# Exploring a nanobody interface, step by step

The target is the DUF6876 domain-containing protein from Arsenicibacter rosenii.

Target sequence: MTPAEKADHLTKELRRFTGTVTWFRHILFPKYLYTEGVRFLAEEAEAYWLIEMIFAFQTKPVIRNAGYFQAWDLIVHDNKTATLTCENGNCDLVFTHHLTFTDFPLPKVKMFFIHDTLLLTSEY

Starting nanobody, numbered sequentially along the chain: EVQLQASGGGLVQAGGSLRLSCAASRSLGSFTFLGWYRQAPGKQRELVASILYGGVLYYPDSVKGRFAISRDNAENTVYLQMNSLKPEDTAVYYCNTLDPKNRQFWGQGTQVTVSS

Modelled complex:
Amino acid sequence: MTPAEKADHLTKELRRFTGTVTWFRHILFPKYLYTEGVRFLAEEAEAYWLIEMIFAFQTKPVIRNAGYFQAWDLIVHDNKTATLTCENGNCDLVFTHHLTFTDFPLPKVKMFFIHDTLLLTSEY
Amino acid sequence: EVQLQASGGGLVQAGGSLRLSCAASRSLGSFTFLGWYRQAPGKQRELVASILYGGVLYYPDSVKGRFAISRDNAENTVYLQMNSLKPEDTAVYYCNTLDPKNRQFWGQGTQVTVSS
Repeated sequence: MTPAEKADHLTKELRRFTGTVTWFRHILFPKYLYTEGVRFLAEEAEAYWLIEMIFAFQTKPVIRNAGYFQAWDLIVHDNKTATLTCENGNCDLVFTHHLTFTDFPLPKVKMFFIHDTLLLTSEY
Repeated sequence: EVQLQASGGGLVQAGGSLRLSCAASRSLGSFTFLGWYRQAPGKQRELVASILYGGVLYYPDSVKGRFAISRDNAENTVYLQMNSLKPEDTAVYYCNTLDPKNRQFWGQGTQVTVSS
């Protein structure tokens, strides 16, 4: 599957996730959960590292002080660098992390972290 | 598939240092996560240091500033330098990796005992 075909397939399939009936516990960070849609994204994009980073960053004071609602946004730039940001429930940017390289197949993805659970925005 | 062998544990006095090694049976470059965990008797296994995707280092607050994870790709080895050790650091220490498909690989543990 070409990169464009993979991105198109993934974009199409992600729209199907409008809720979840099963939650998955993260093997490295067992306090935190993620939804069926997040699991699908991680498997298809080989992006469990993104889940891991978001969960690892929860120990940072600026992240913990963001409250029960966080919006996480990954933007992949044309030069294959990426920016991962966290906003609190008031849309204040509280954290930015730069990736010097990623082959993540989508130009962007946004997820919510609510009450220790990571979910796609379409599942909210 | 990878085999991991942790070593370097032992008995040390509080305030002392130890360096743990985790030898991998193949190249570390194919893994998206390299980490050290510990488990004390009666407690859950907990992450104490990791190298995440893109080389991002992560430490929980309990060890931050005292522990340092590193890797030597030529030797296929991950290290944990532990300084300013406390009796609370007493545990069996395990190394672990993840590949891009989220397959988890664990090493056998090495005992670290910190006396007061």

All structures here are modeled, and every effect on binding is a prediction drawn from them, not a measurement.

## CDR3 and its neighbors

What happens if the nanobody takes p.Gly55Asp in CDR2, with p.Pro100Lys and p.Asn102Glu in CDR3? Predicted binding is essentially unchanged, so the starting design remains the baseline. Position 55 makes no steady contact either way, and Lys100 only grazes target Glu46, where proline packed. Glu102 stays against target Tyr48 and adds a hydrogen bond to His26, but sits near the like charge of Glu52. Gains and costs may cancel.

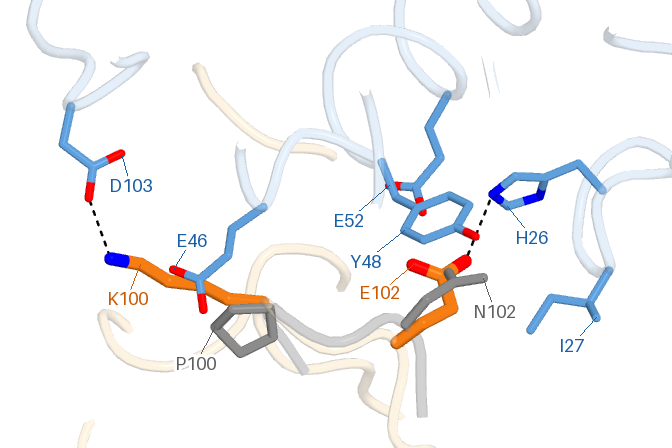
Substitutions p.Asn102Glu and p.Pro100Lys near target Glu46, Tyr48 and Glu52, with old side chains gray, new ones orange and target residues blue. In every panel, a dashed line is a polar contact in that particular model; only those that persist from model to model count as bonds in the text.

How does p.Gln104Trp in CDR3 fare? It is strongly favored by the calculation and becomes the baseline. Glutamine rested on target Ile27, whereas tryptophan packs against His26, Leu28 and Glu52, its broad ring probably burying more surface. Elsewhere, binder Tyr53 gains contact with target Met53 and Leu99, and binder Asn102 bonds to the target's Ala42 backbone, although binder Leu98 slips off target Leu28.

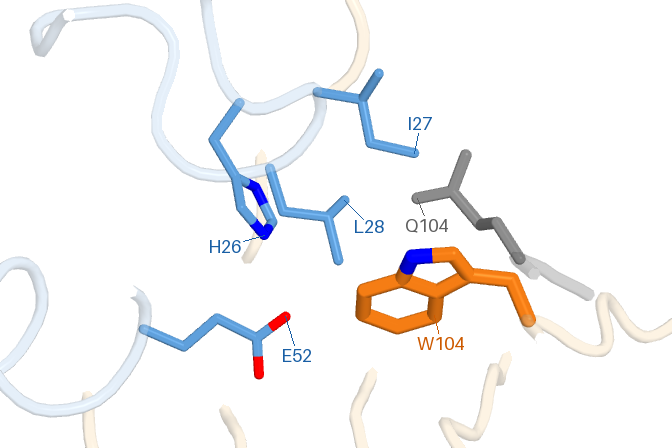
The p.Gln104Trp substitution beside target His26, Ile27, Leu28 and Glu52.

## CDR2 and the helical surface

What comes of combining p.Leu52Ser and p.Tyr53Trp in CDR2 with p.Asn96Asp in CDR3? Predicted binding is sharply reduced, and the model cannot place the nanobody reliably. Binder Leu52 and Asn96 only brushed the target, but Tyr53 lay against its Trp49, Met53, Leu99 and Thr102, hydrogen bonding to Thr102 and the Phe101 backbone. A larger ring may not fit there, though this step cannot single it out.

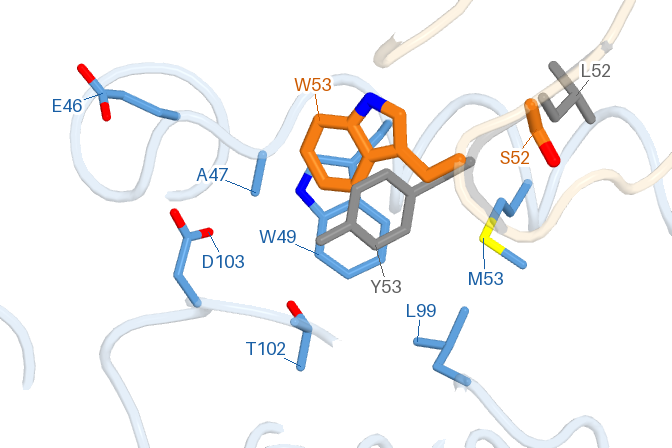
Substitutions p.Tyr53Trp and p.Leu52Ser, overlaid on the baseline pose near target Trp49, Met53 and Leu99.

What about p.Tyr58His, also in CDR2? This substitution is predicted to be highly deleterious. Tyrosine packed between target Phe29, in a loop, and Ala56, in a helix; with histidine, no dependable pose emerges. A smaller, more polar ring is probably a poor partner for these nonpolar residues.

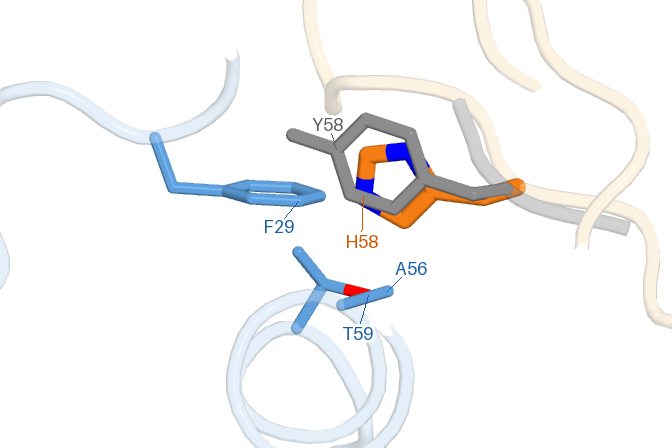
The p.Tyr58His substitution beside target Phe29, Ala56 and Thr59.

And p.Tyr53Leu on its own? The calculation strongly disfavors it, leaving the binding mode uncertain. Leucine is hydrophobic, but it lacks both the flat ring that lay among target Trp49, Met53 and Leu99 and a side-chain group able to hydrogen bond. Hydrophobicity alone seems insufficient.

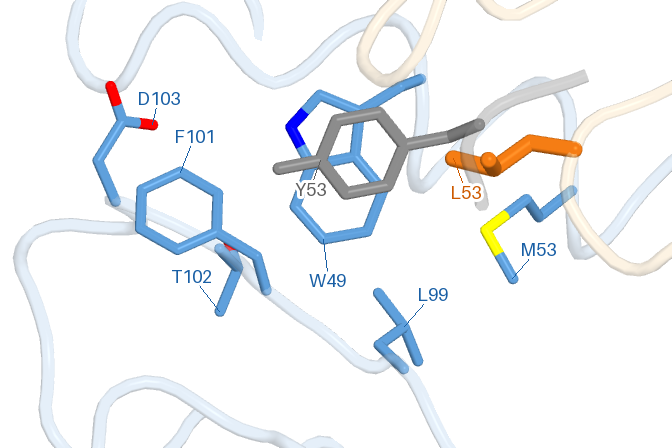
The p.Tyr53Leu substitution among target Trp49, Met53, Leu99 and Thr102.

## The acidic patch and the surface around Trp49

Where do p.Leu98Arg, p.Pro100Lys and p.Trp104Glu take CDR3? Predicted binding is improved, and all three enter the baseline. Leu98 and Pro100 had little contact; now Arg98 forms a salt bridge with target Glu52, and Lys100 with Glu46 and Asp103. Glu104 gives up tryptophan's packing and just skims target Ile27, while binder Leu47 and Asn102 also lose contacts. Charge pairing plausibly outweighs these losses. Lys100 made no such bridges in the first step, so its surroundings seem to matter.

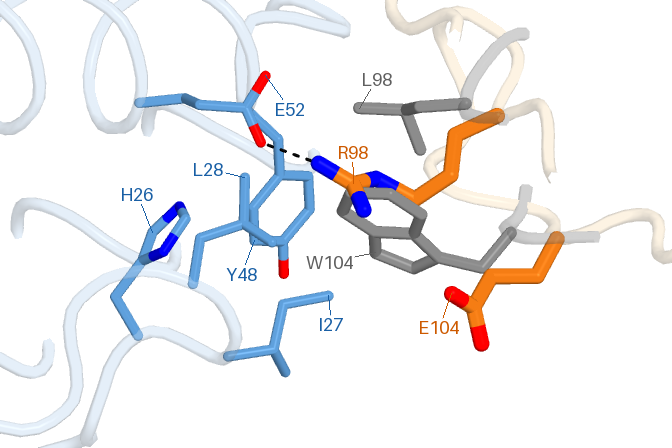
Substitutions p.Trp104Glu and p.Leu98Arg near target Ile27, Leu28 and Glu52.

What does p.Tyr53Phe, which removes only a hydroxyl, do in CDR2? Predicted binding is greatly reduced. The ring still packs on target Trp49, Met53 and Leu99, and binder Val56 picks up Met53, but both the packing and the hydrogen bond with target Thr102 disappear. The hydroxyl appears to anchor the ring to the neighboring target loop.

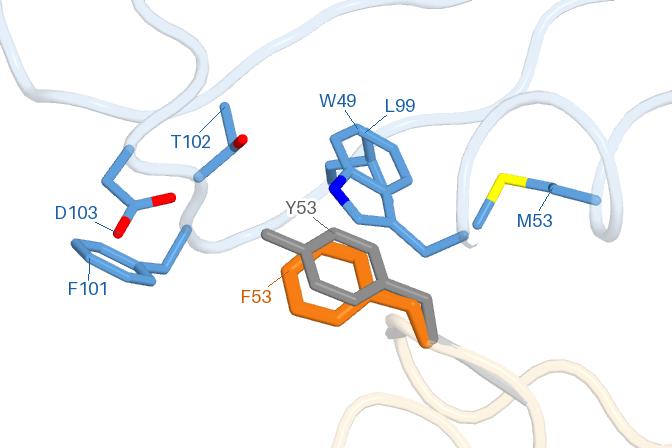
The p.Tyr53Phe substitution among target Trp49, Met53, Leu99 and Thr102.

How does CDR3 respond to p.Arg98Gln, p.Lys100Arg and p.Asn102Thr? The set is strongly disfavored by the calculation, and no trustworthy pose results. Glutamine cannot replace the salt bridge to target Glu52. Arg100 keeps the charge that paired with target Glu46 and Asp103 but changes its shape, and Thr102 alters the binder's contact with Tyr48. The lost charge is a plausible but unproven cause.

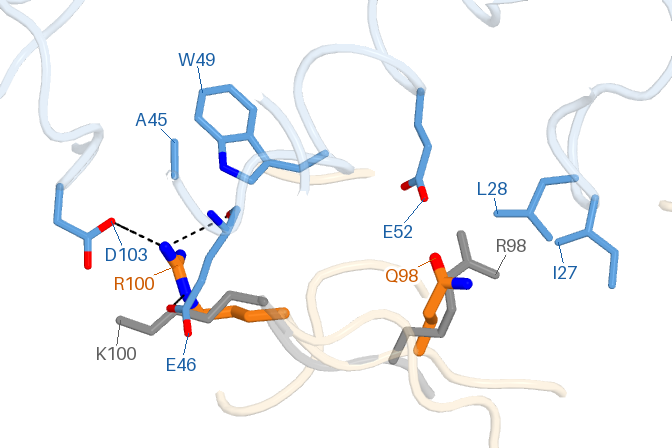
Substitutions p.Lys100Arg and p.Arg98Gln near target Glu46, Glu52 and Asp103.

## Across the CDR loops

Suppose p.Tyr53Phe comes with p.Val56Gln in CDR2 and p.Asn102Glu in CDR3? Together they are predicted to be severely deleterious, with the nanobody's placement unresolved. Binder Val56 had packed on target Phe57, which may suit polar glutamine less, and Asn102 on Tyr48. Losing the hydroxyl was already costly alone, so the other substitutions are hard to judge.

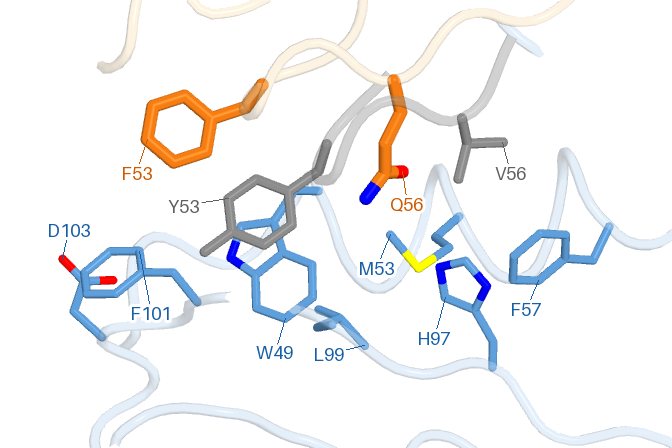
Substitutions p.Tyr53Phe and p.Val56Gln near target Trp49, Met53 and Phe57.

What if p.Tyr53Phe is instead joined by p.Gly54Arg and p.Asn102Tyr? Again predicted binding is heavily reduced, and the model settles on no clear pose. Binder Gly54 lay just within reach of target Leu99, where arginine adds bulk and charge, and Tyr102 brings a ring to the position facing Tyr48. Neither makes up for the missing hydroxyl.

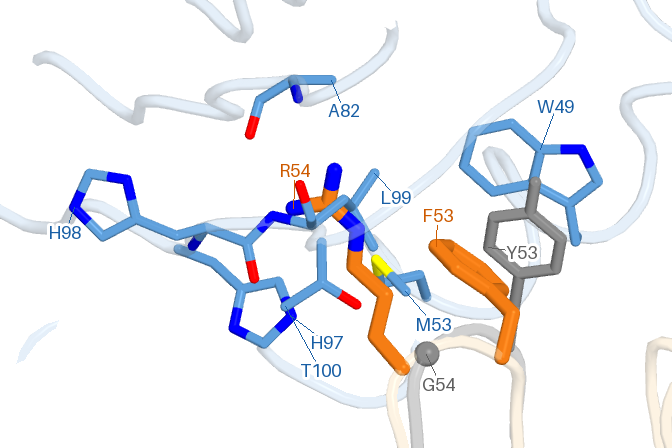
Substitutions p.Tyr53Phe and p.Gly54Arg, overlaid on the baseline pose near target Trp49, His97 and Leu99.

What follows from p.Thr32Pro in CDR1, together with p.Tyr53Asp and p.Arg98Gln? The calculation disfavors them by a wide margin and offers no reliable complex. Binder Thr32 and Tyr53 both packed on target Trp49. Proline constrains the backbone, aspartate puts charge on a largely nonpolar surface, and glutamine forfeits the salt bridge to target Glu52. Any of these could contribute.

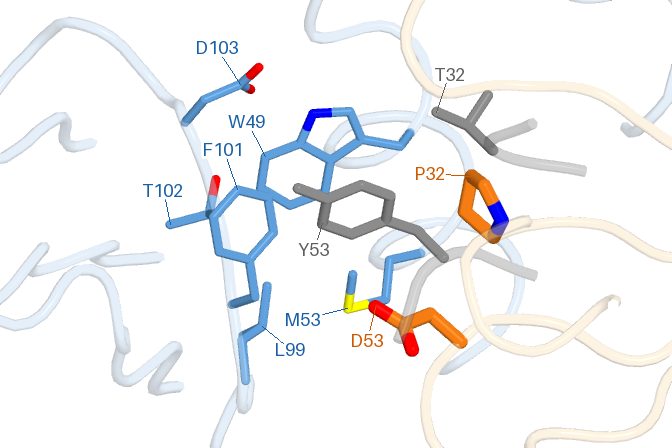
Substitutions p.Tyr53Asp and p.Thr32Pro near target Trp49, Met53 and Leu99.

How about p.Phe33Tyr in CDR1, with p.Leu52Thr and p.Val56Thr in CDR2? These are predicted to be very deleterious, and the pose becomes uncertain. The original side chains packed on target Leu28, Glu52 and Phe57, respectively. Each replacement introduces a hydroxyl, which can be costly to bury without a partner, though the individual effects are unknown.

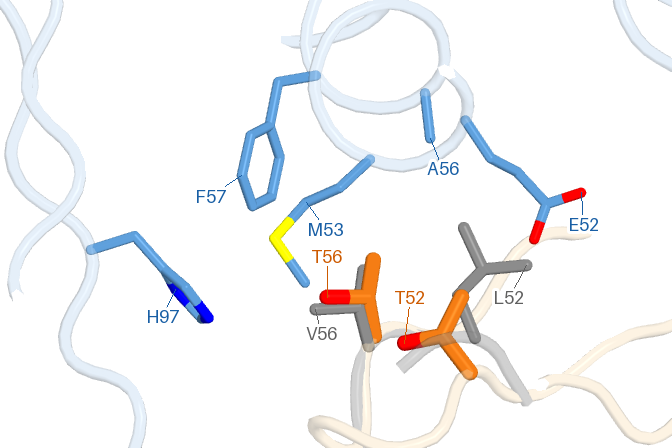
Substitutions p.Val56Thr and p.Leu52Thr, overlaid on the baseline pose near target Glu52, Met53 and Phe57.

What do p.Leu52Phe, p.Tyr53Arg and p.Tyr58Leu do to CDR2? Predicted binding is much reduced, with no convincing placement. Phenylalanine adds bulk where leucine met target Glu52, while the rings that faced target Trp49 and Phe29 both go. Since each tyrosine has already proved sensitive alone, their loss is a likely explanation.

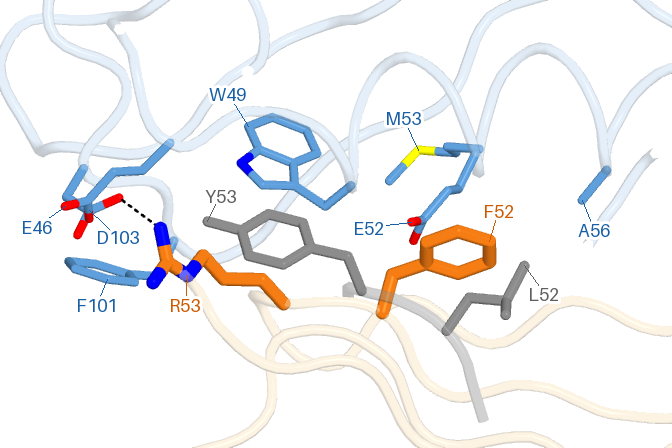
Substitutions p.Tyr53Arg and p.Leu52Phe near target Trp49, Glu52 and Met53.

What happens with p.Gly29Phe in CDR1, when p.Arg98Leu and p.Lys100Pro restore two starting residues? The combination is strongly disfavored by the calculation. Leu98 packs on target Leu28 and Pro100 on Glu46, but their predecessors' salt bridges are gone. Binder position 29 has no steady contact before or after, so lost charge pairing is the likeliest reason, although an effect on CDR1's shape remains possible.

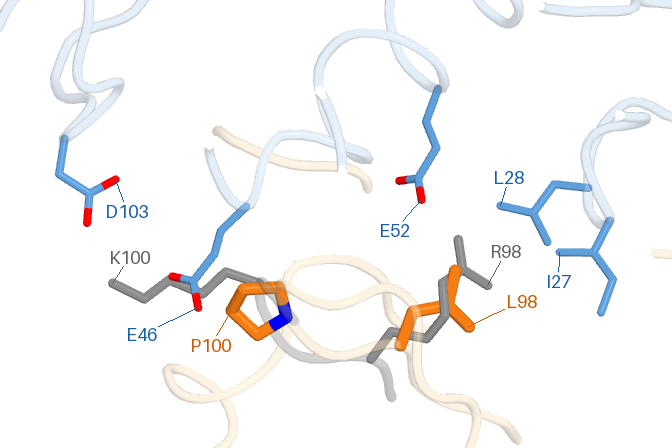
Substitutions p.Lys100Pro and p.Arg98Leu near target Glu46, Glu52 and Asp103.

## Around Leu99 and Tyr48

What is the effect of p.Leu34Met in CDR1, p.Gly54Asp in CDR2 and p.Asn102Glu in CDR3? They are predicted to be beneficial and are carried forward as the baseline. Where glycine hardly touched the target, Asp54 packs on the strand residue Leu99 and hydrogen bonds to His97 and Thr100, including the latter's backbone. Binder Tyr53 trades its contacts with target Thr102 for a bond to the Phe101 backbone. Position 34 stays out of contact, and Glu102 keeps the packing on target Tyr48 despite nearby Glu52. Asp54 offers the most visible explanation, but is not tested alone.

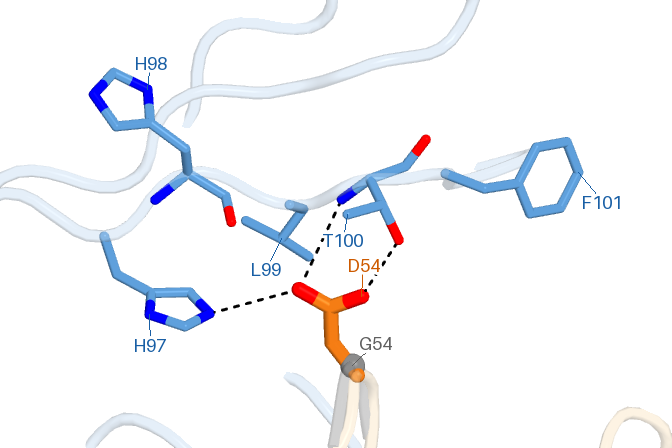
The p.Gly54Asp substitution beside target His97, Leu99 and Thr100.

How does p.Glu102Tyr in CDR3 compare? Predicted binding is reduced. Tyrosine still packs on target Tyr48, adds a hydrogen bond to His26 and removes the like-charge pairing with Glu52. These contacts do not explain the result: a tidier-looking interface need not be favored.

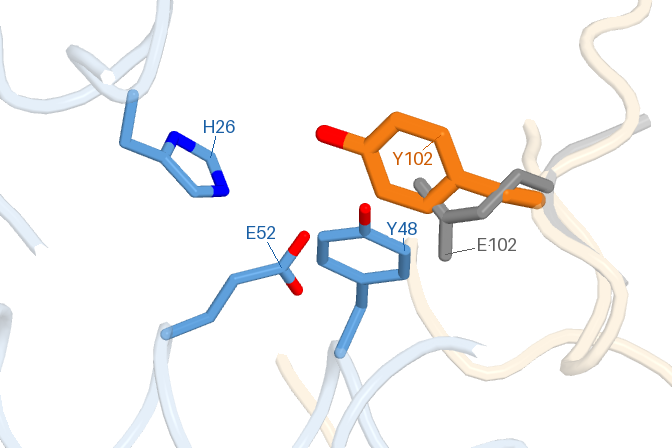
The p.Glu102Tyr substitution beside target His26, Tyr48 and Glu52.

What about p.Thr32Ile and p.Phe33Tyr in CDR1, alongside p.Tyr53Arg? The calculation strongly disfavors the trio and cannot position the binder with confidence. The CDR1 substitutions alter side chains that packed on target Trp49 and Leu28, while arginine replaces the ring bonded to the Phe101 backbone. Earlier steps make position 53 the leading suspect, without clearing the others.

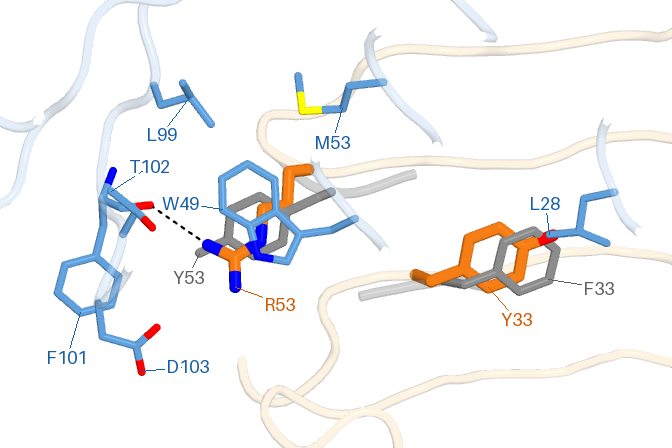
Substitutions p.Tyr53Arg and p.Phe33Tyr near target Leu28, Trp49 and Phe101.

And how does p.Tyr53Ile fare alone? It is predicted to be highly deleterious. Isoleucine retains target Trp49 but loses Met53, Leu99 and the bond to Phe101. Binder Asp54 also loses its packing on target Leu99 and its bond to the Thr100 backbone, suggesting that tyrosine helps hold its neighbor in place.

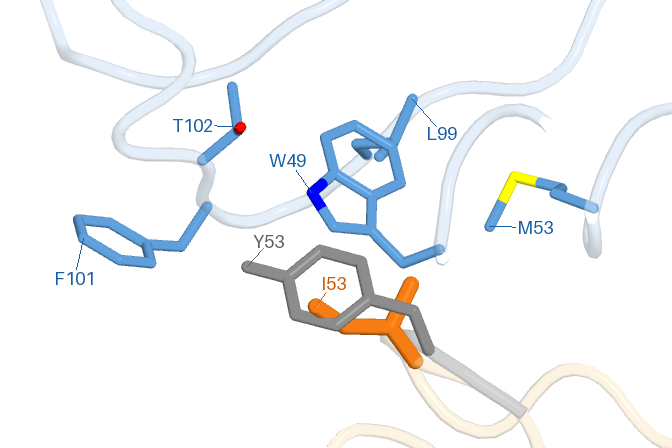
The p.Tyr53Ile substitution among target Trp49, Met53, Leu99 and Phe101.

## The whole interface

The best design carries p.Leu34Met, p.Gly54Asp, p.Leu98Arg, p.Pro100Lys, p.Asn102Glu and p.Gln104Glu relative to the start. Its predicted binding is greatly improved, and its interface is modeled with confidence.

Final sequence: EVQLQASGGGLVQAGGSLRLSCAASRSLGSFTFMGWYRQAPGKQRELVASILYDGVLYYPDSVKGRFAISRDNAENTVYLQMNSLKPEDTAVYYCNTRDKKEREFWGQGTQVTVSS

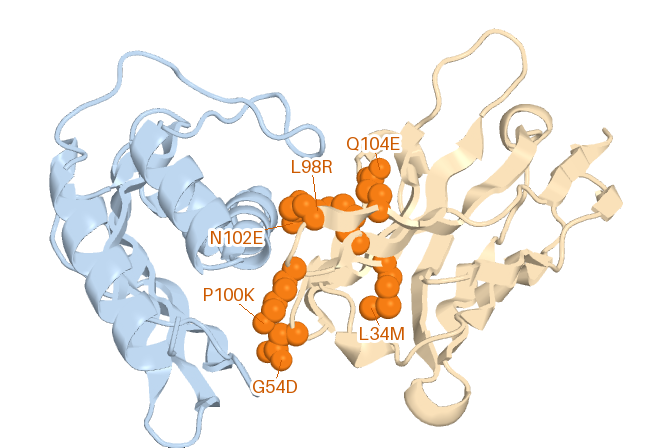
The final complex, with the target pale blue, the binder pale orange and side chains that differ from the start as orange spheres.

Above all, the predictions favor tyrosine at binder position 53, with a ring for target Trp49, Met53 and Leu99 and a hydroxyl for the adjoining loop. They also favor Tyr58 against target Phe29 and Ala56. Binder Thr32, Phe33, Leu52 and Val56 supply the surrounding packing, though none is tested singly.

Around that core, the favored combinations put a short hydrogen-bond acceptor, Asp54, beside target His97 and Thr100, and positive charge in CDR3: Arg98 for target Glu52, Lys100 for Glu46 and Asp103, and the original Lys101 for Glu46. Glutamate is preferred to tyrosine at binder position 102. Tryptophan at 104 helps the starting design, but the favored charged CDR3 does without it.

The calculations argue against replacing either interface tyrosine in CDR2, even conservatively, against combinations that make the nonpolar contacts more polar, and against stripping positive charge from the loop that faces the target's acidic patch.